# Editing a minibinder against the putative HNH nuclease YajD

The starting design is a 92-residue minibinder that lays its second and third helices against YajD, a putative HNH nuclease from Bacillales.

Target: MLLKICRCGKTVPMEQGMCEACTLIAEERRKQRHRDYKAKRTDTDNQKFYNSKPWRVTRARVKDRDNGLCQLCWSENKVKPMNTVHHIIPLEENNRLALVRSNLISLCEKCHQKVHKLYDVRTEKFNIQKKLRSLIG

Starting binder: GDLDEEIDKLLDELIKEAISDGDDEEKKIARQAKSVAKPMIREALEELEDEVDDDEERKERIKQVAKTAKKYIKKLMKLLRERMRRQREESQ

A model of the two together, with the target as the first chain:
């Protein structure tokens, strides 16, 4: 049986190439590169969606429905211009709802940032999604 | 820029036509309506520049933006008046 030295210094059969510990490290690095590639491709797909004509038309319809107002501010008796149309169920969670107007609501920048922070905690995400849906009418 | 000044001029004309009385409440509603409407009108005009190259079509589309803006301003000011009326009733 021919032997070689692994990168870590252990002796292994030549046909194996690496010791079991180094093999596991290489497998984990390969998995990480795959996750990174998948994340990068998803960002490109999102850019294509937000630049699409169907999105621009749908965004305009939602803005018209919401009278150009941040709906959270409006529900709190505040007048604030909207900045973005927010997906209540995120695009990456269910892209079949991407153009569904009952899943879309106008928010100002400040409210949009607050809503995103609430999405980091499951119970707060559920509660804010329920409230946002109730404001669509 | 020059676009922002033209939008301000248009909004001032449309709001002036929608004001029935110049009291302080109406002036507050007018300022709120202008603040909300200006970014929407700017976006519509910017999209028009990106989508239309023909000068005659552009002129016609600008007229349509102005007509839409007029209807929008009236609707928005009606909403703001109703909300302020409800706030007065709730505080009494």
């Amino acid at each position: 049986m021919l032997l070689k030295i692994c990168r870590c210094g252990k002796t292994v059969p030549m046909e194996q190439g690496m010791c079991e510990a180094c093999t596991l490290i290489a497998e984990e690095r390969r998995k990480q590169r795959h996750r990174d590639y998948k994340a990068k491709r998803t960002d490109t797909d999102n850019q294509k969606f937000y630049n699409s004509k169907p999105w621009r038309v749908t965004r305009a319809r939602v803005k018209d429905r919401d009278n150009g107002l941040c709906q959270l501010c409006w529900s709190e008796n505040k007048v604030k211009p909207m900045n973005t149309v927010h997906h209540i169920i995120p695009l990456e969670e269910n892209n079949r709802l991407a153009l569904v107007r009952s899943n879309l609501i106008s928010l100002c920048e400040k409210c949009h940032q607050k809503v995103h922070k609430l999405y980091d905690v499951r119970t707060e995400k559920f509660n804010i999604q329920k409230k946002l849906r109730s404001l669509i009418g | 820029g020059d676009l922002d000044e033209e939008i301000d001029k248009l909004l001032d004309e449309l709001i002036k036509e929608a004001i029935s009385d110049g009291d302080d409440e109406e002036k507050k509603i007018a300022r709120q309506a202008k603040s909300v409407a200006k970014p929407m009108i700017r976006e519509a005009l910017e999209e028009l520049e990106d989508e239309v190259d023909d000068d005659e079509e552009r002129k016609e589309r600008i007229k349509q933006v102005a007509k839409t803006a007029k209807k929008y301003i009236k609707k928005l000011m009606k909403l703001l008046r109703e909300r302020m009326r409800r706030q007065r009733e709730e505080s009494q």

On binder helix 2, Gln32, Val36 and Met40 cover the target's Lys63 and its loop residues Gly68, Leu69, Val79 and Pro81, while Glu43 pairs with target Arg59 and Lys63. On binder helix 3, Tyr72, Lys75 and Leu79 gather around target Asn67, and Leu80 and Arg83 rest on target Trp74.

Every structure and outcome here is a computed prediction, with nothing measured at the bench. All edits are to the binder.

## 1. Positions 40, 76 and 83

Carrying methionine 40 to glutamine, leucine 76 to histidine and arginine 83 to lysine, the binder is predicted to interact far more weakly than the starting design. Met40 originally lies against target Lys63 and Gly68, Leu76 grazes target Asn67 and Leu69, and Arg83 rests on target Trp74. The mutant has no reliable placement, so the damage cannot be traced to one edit.

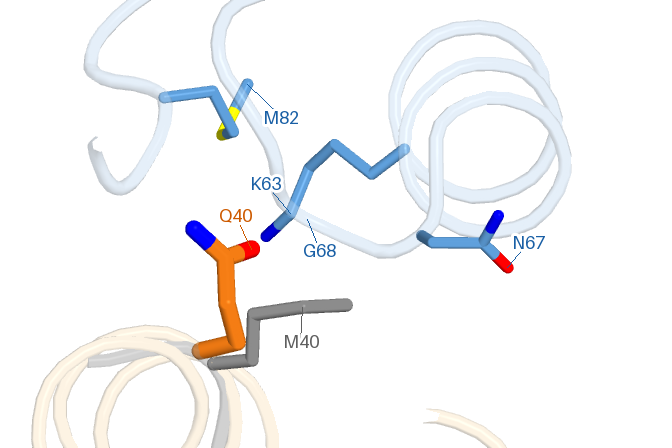
Methionine 40 to glutamine, overlaid on the earlier pose, with the old side chain gray, the new one orange, and target Lys63, Asn67, Gly68 and Met82 blue. Dashes in these pictures mark polar contacts in a single prediction; the text counts only contacts that most of the models share.

## 2. Position 43

The short version for glutamate 43 to aspartate: likely no change in predicted binding. The shorter acid keeps the salt bridge to target Lys63 and loses the one to Arg59, which suggests the latter is dispensable here. The design keeps Glu43.

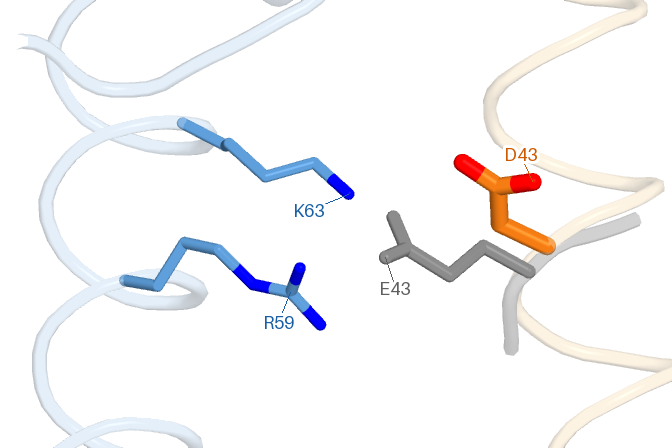
Glutamate 43 to aspartate, with target Arg59 and Lys63.

## 3. Position 83

If the binder undergoes arginine 83 to tyrosine, its complex is expected to form far less readily. Arginine lies against target Trp74, whereas the mutant finds no dependable pose. A flexible, positively charged side chain may suit that indole in a way a rigid ring cannot.

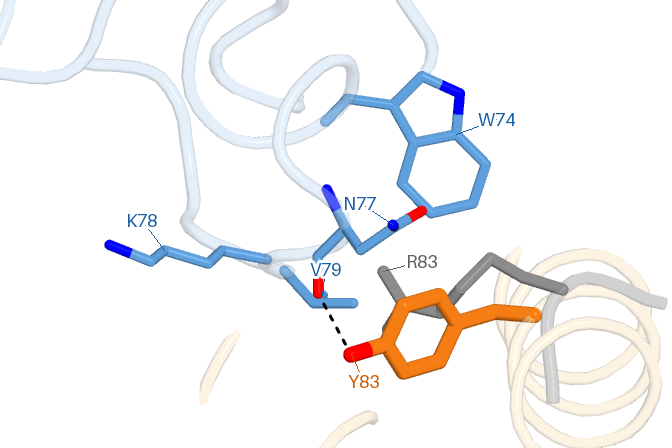
Arginine 83 to tyrosine, near target Trp74, Asn77 and Val79.

## 4. Positions 43, 79 and 83

The computed effect of glutamate 43 to aspartate, leucine 79 to glutamine and arginine 83 to isoleucine, judged against the best design so far, is a large reduction in binding. No trustworthy pose emerges. Since Asp43 is tolerated alone, suspicion falls on replacing Leu79, which touches target Asn67, and Arg83, which touches target Trp74.

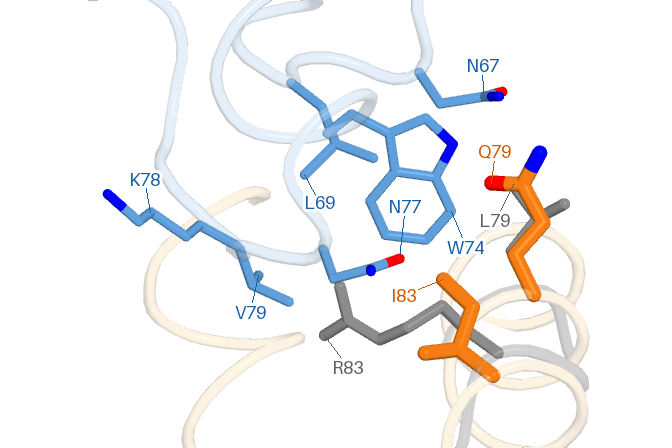
Arginine 83 to isoleucine and leucine 79 to glutamine, overlaid on the earlier pose near target Asn67, Leu69 and Trp74.

## 5. Position 80

With leucine 80 to asparagine, the modelled interaction is far weaker than that of the best design so far. Leucine nestles against target Trp74 and Val79, and without it the binder cannot be placed with confidence. A small polar amide is probably a poor partner for that greasy patch.

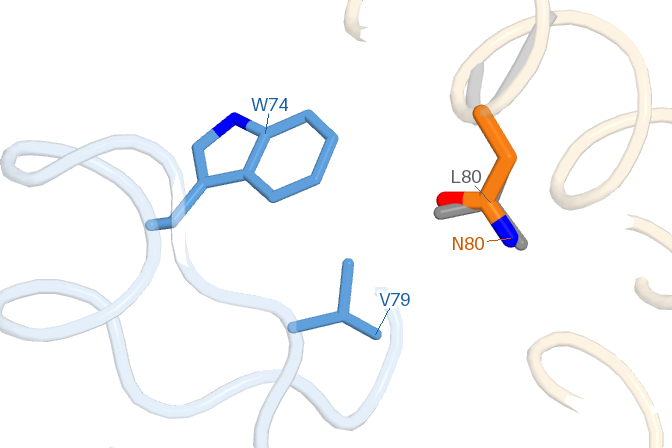
Leucine 80 to asparagine, overlaid on the earlier pose beside target Trp74 and Val79.

## 6. Position 87

In short, glutamine 87 to leucine gives better predicted binding. Glutamine only brushes target Asn77, while leucine settles against it, plausibly extending the contact surface along helix 3. Leu87 carries forward in the best design so far.

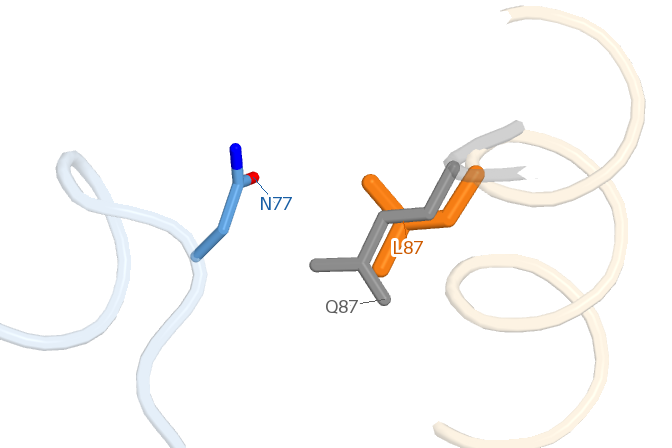
Glutamine 87 to leucine, with target Asn77.

## 7. Position 53

After aspartate 53 to serine, the complex is expected to form about as readily as before. Neither side chain makes lasting contact with the target from this binder loop, which fits the neutral result. The edit is not kept.

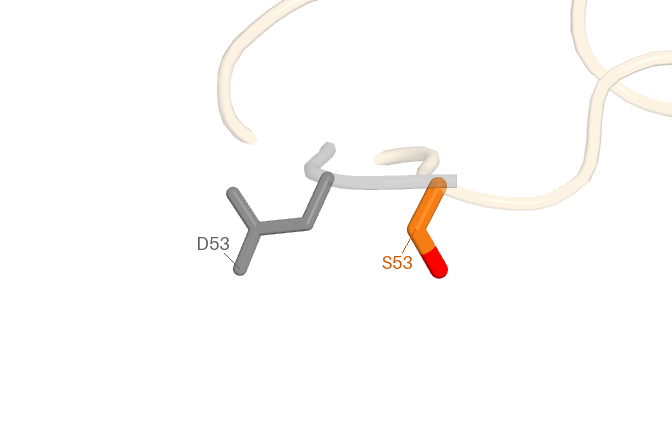
Aspartate 53 to serine, with no target residue near enough to draw.

## 8. Positions 36, 43, 72 and 79

The predicted effect of valine 36 to leucine, glutamate 43 to lysine, tyrosine 72 to valine and leucine 79 to threonine is a large drop in binding. Beforehand, Val36 fits against target Gly68, Leu69 and Pro81, and Tyr72 and Leu79 flank target Asn67. Reversing the charge facing target Arg59 and Lys63 could be repulsive, but without a credible pose the cause stays open.

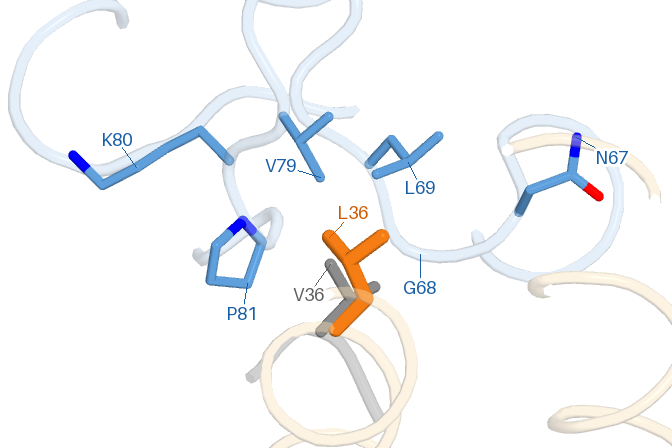
Valine 36 to leucine, overlaid on the earlier pose near target Gly68, Leu69 and Pro81.

## 9. Positions 43, 51, 79 and 80

Carrying glutamate 43 to alanine, glutamate 51 to leucine, leucine 79 to glutamate and leucine 80 to glutamine, the binder has a far weaker predicted interaction. Its placement becomes uncertain. Glu51 has no regular target partner, but Ala43 cannot form salt bridges, and the leucines against target Trp74 turn polar. Mutant 5 suggests the edit at 80 could be enough.

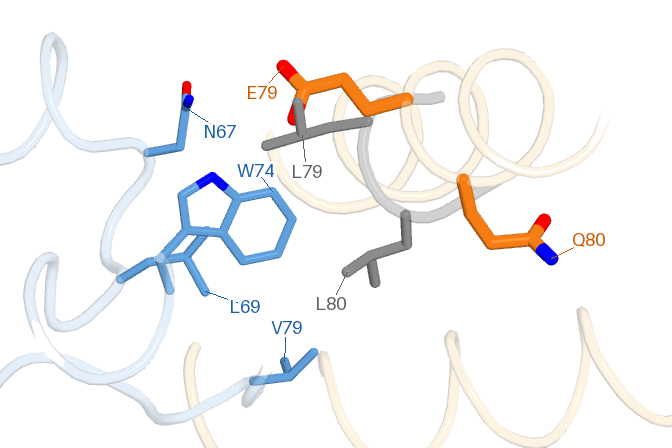
Leucine 79 to glutamate and leucine 80 to glutamine, overlaid on the earlier pose near target Asn67, Trp74 and Val79.

## 10. Position 75

The short version for lysine 75 to asparagine: worse predicted binding. Lysine hydrogen-bonds to target Asn67, while asparagine holds no consistent contact. It can donate hydrogen bonds too, so the likely problem is reach.

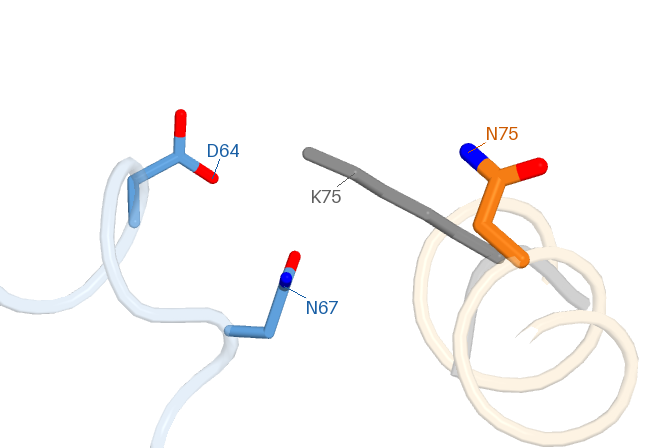
Lysine 75 to asparagine, with target Asp64 and Asn67.

## 11. Positions 32, 43, 75 and 79

If the binder takes glutamine 32 to phenylalanine, glutamate 43 to tyrosine, lysine 75 to serine and leucine 79 to tyrosine, the complex is predicted to form far less readily. No convincing pose remains. Losing the acid facing target Arg59 and Lys63, shortening the donor to target Asn67, or crowding target Trp74 and Val79 could each contribute.

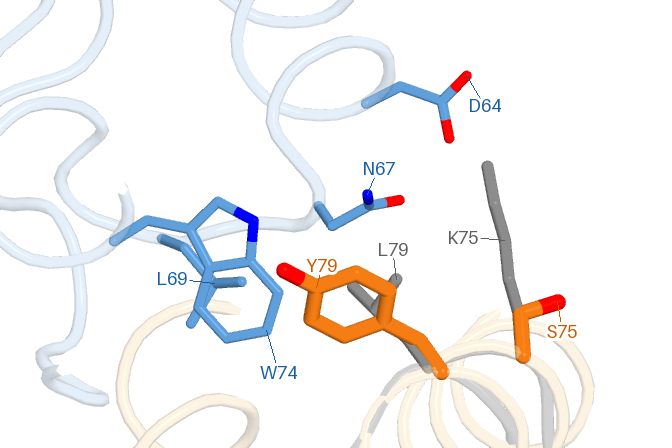
Leucine 79 to tyrosine and lysine 75 to serine, overlaid on the earlier pose near target Asp64, Asn67 and Trp74.

## 12. Positions 32, 39 and 51

The modelled effect of glutamine 32 to tyrosine, proline 39 to lysine and glutamate 51 to glutamine is a large reduction in binding. Before editing, Gln32 leans on target Val79, Pro39 skims target Pro81, and Glu51 has no stable contact. These modest contacts do not explain why the mutant lacks a reliable pose.

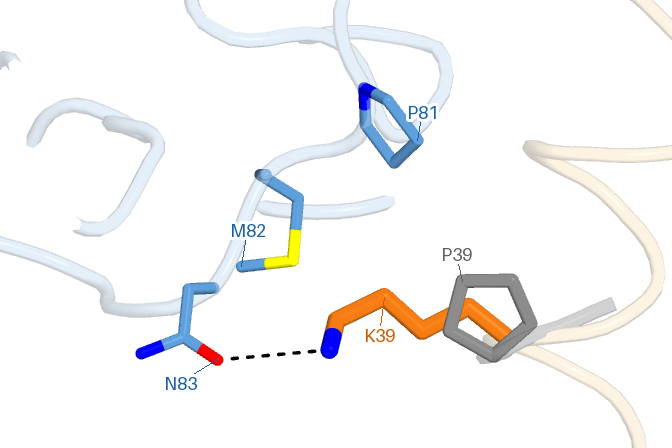
Proline 39 to lysine, with target Pro81, Met82 and Asn83.

## 13. Positions 9, 32 and 34

Carrying lysine 9 to arginine, glutamine 32 to aspartate and lysine 34 to arginine, the binder forms a stronger predicted interaction than the best design so far. Neither new arginine steadily engages the target, and Asp32 touches target Val79 as glutamine does.

Elsewhere, binder Arg83 shifts its hydrogen bond from the backbone of target Trp74 to that of Asn77 and gains contact with target Val79. The benefit may be indirect, and no single edit can claim it. All three carry forward.

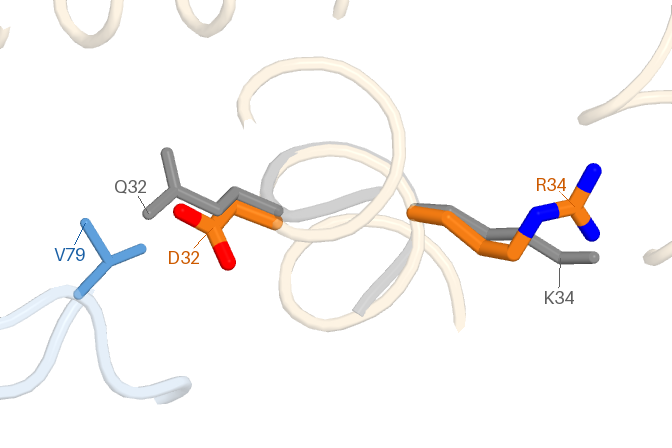
Glutamine 32 to aspartate and lysine 34 to arginine, with target Val79.

## 14. Positions 39, 75 and 83

In brief, proline 39 to arginine, lysine 75 to leucine and arginine 83 to asparagine give far worse computed binding, with no dependable pose. Leu75 cannot supply the hydrogen bond to target Asn67, and Asn83 is probably too short to span target Trp74, Asn77 and Val79. Added bulk near target Pro81 may also matter.

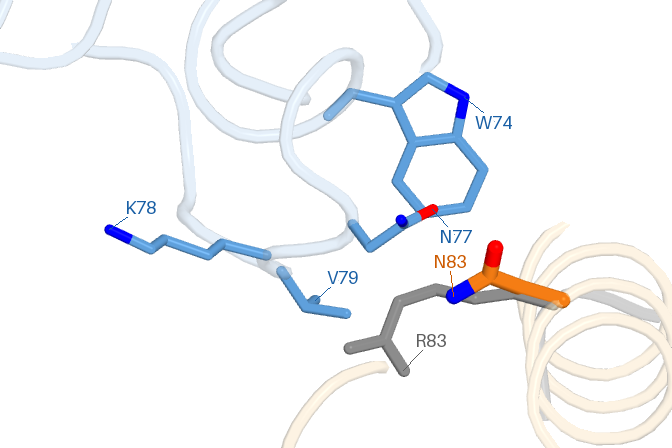
Arginine 83 to asparagine, overlaid on the earlier pose near target Trp74, Asn77 and Val79.

## 15. Position 76

If the binder undergoes leucine 76 to glutamine, its complex is expected to form far less readily. Leucine only grazes target Asn67 and Leu69, so its contacts hardly explain the loss of a clear pose. It may support the binder's own helix packing, or occupy a spot too buried for an amide.

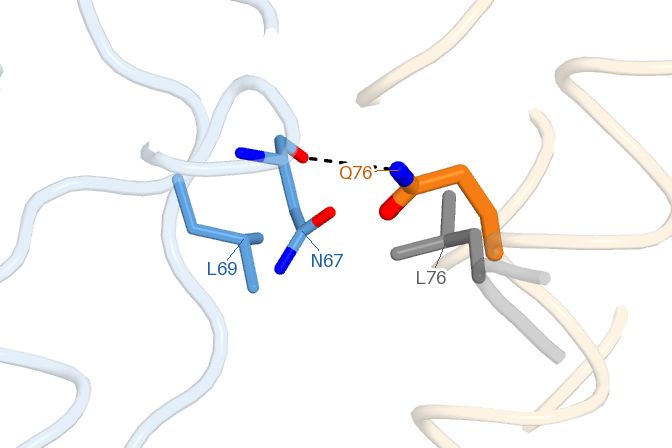
Leucine 76 to glutamine, with target Asn67 and Leu69.

## 16. Positions 39, 65, 83 and 90

The predicted effect of proline 39 to alanine, valine 65 to leucine, arginine 83 to histidine and glutamate 90 to alanine is a reduction in binding. Ala39 sits against target Pro81, while positions 65 and 90 stay off the interface. His83 touches target Trp74 and Asn77 but lacks arginine's backbone hydrogen bond and Val79 contact. Binder Val36 and Met40 also lose target Gly68, and these losses plausibly outweigh the gain.

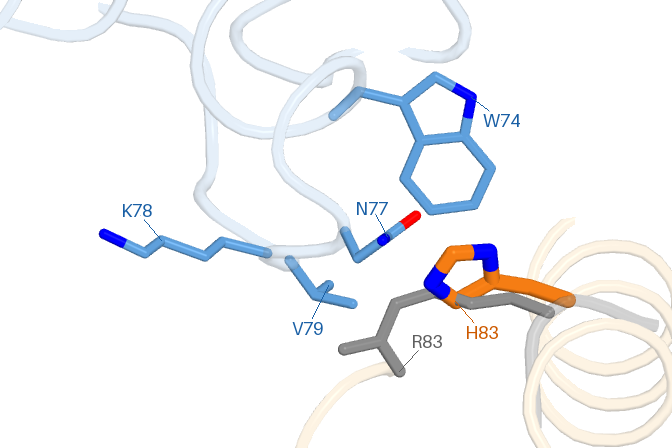
Arginine 83 to histidine, near target Trp74, Asn77 and Val79.

## 17. Positions 32, 35, 40 and 75

Carrying aspartate 32 to tryptophan, serine 35 to glutamate, methionine 40 to glutamine and lysine 75 to arginine, the binder forms a stronger modelled interaction than the best design so far. Trp32 keeps the contact with target Val79, and Glu35 presses on target Pro81, which serine only skims. Gln40 trades methionine's packing for a hydrogen bond to target Lys63. Arg75 retains the bond to target Asn67 and adds a salt bridge to target Asp64.

Binder Arg83 also moves, leaving target Val79 and the Asn77 backbone to hydrogen-bond with the Trp74 backbone and Asn77 side chain. The richer polar network may explain the gain, though no edit is isolated. Gln40 is evidently acceptable here, hinting that mutant 1 suffers from its other edits. All four edits carry forward.

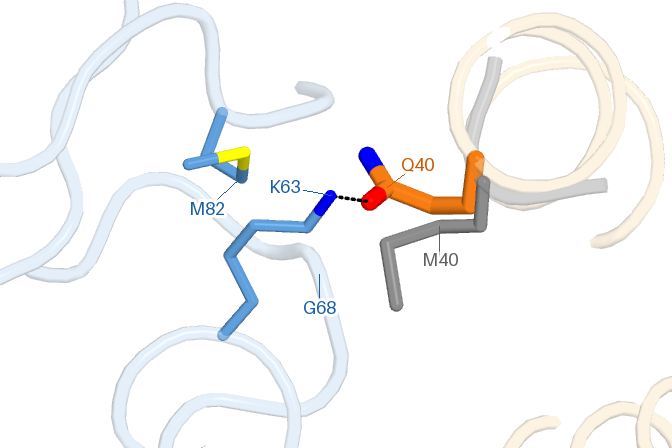
Methionine 40 to glutamine, with target Lys63, Gly68 and Met82.

## 18. Position 51

The short version for glutamate 51 to aspartate: likely no change in predicted binding. Glutamate has no persistent contact, and aspartate merely brushes target Arg56, apparently too lightly to matter. Glu51 stays.

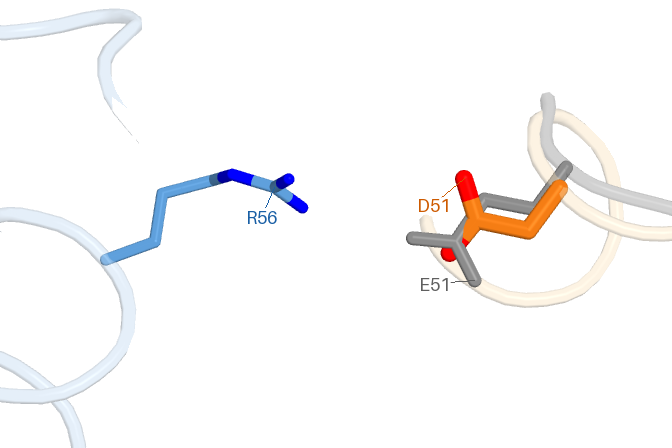
Glutamate 51 to aspartate, with target Arg56.

## 19. Positions 43, 47, 72 and 75

With glutamate 43 to glutamine, glutamate 47 to aspartate, tyrosine 72 to isoleucine and arginine 75 to serine, the complex is expected to form far less readily. The edits neutralize the acid facing target Arg59 and Lys63, shorten the one paired with target Arg56, and remove the partners of target Asp64 and Asn67 at 72 and 75. No reliable pose survives, possibly because so much polar pairing is disturbed at once.

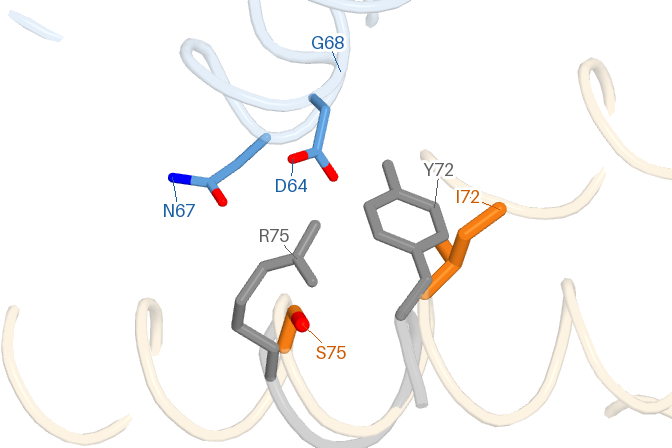
Arginine 75 to serine and tyrosine 72 to isoleucine, overlaid on the earlier pose near target Asp64, Asn67 and Gly68.

## The final design and what YajD favors

The overall best is mutant 17, which has a confidently modelled interface and far better predicted binding than the start. It carries Arg9, Trp32, Arg34, Glu35, Gln40, Arg75 and Leu87.

Final binder: GDLDEEIDRLLDELIKEAISDGDDEEKKIARWAREVAKPQIREALEELEDEVDDDEERKERIKQVAKTAKKYIKRLMKLLRERMRRLREESQ

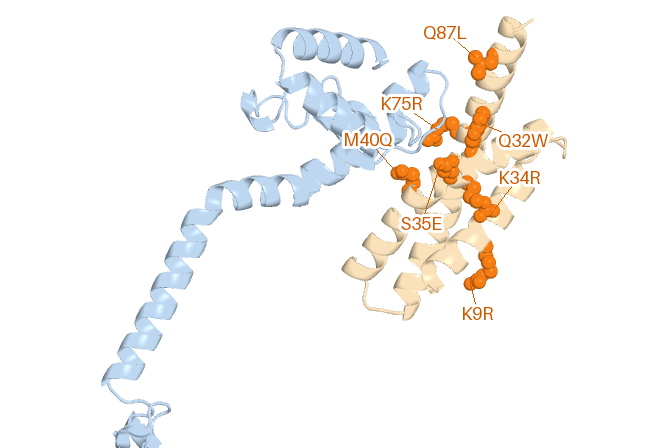
The final complex, with the target pale blue, the binder pale orange, and side chains that differ from the start as orange spheres.

On binder helix 3, the predictions favor leucines at 76, 79 and 80 over the target's Leu69, Trp74 and Val79, plus leucine at 87 against target Asn77. Around them they favor long, positively charged donors: arginine at 83 beside target Trp74, and lysine or arginine at 75, joining binder Tyr72 at target Asn67. Arginine at 75 also reaches target Asp64.

On binder helix 2, the favored design offers acids at 43 and 47 to target Arg56, Arg59 and Lys63, with aspartate tolerated at 43. Binder Gln40 bonds to that same lysine, while Trp32, Glu35 and Val36 cover the target's loop. Position 32 accepts quite different side chains, and support for the choices at 35, 36, 40, 47, 72 and 79 comes only from contacts and combined edits.

The predictions argue most directly against polar amides at binder positions 76 and 80, tyrosine at 83, and a short side chain such as asparagine at 75. Removing the negative charge at 43 also looks risky, though it is only tested alongside other edits.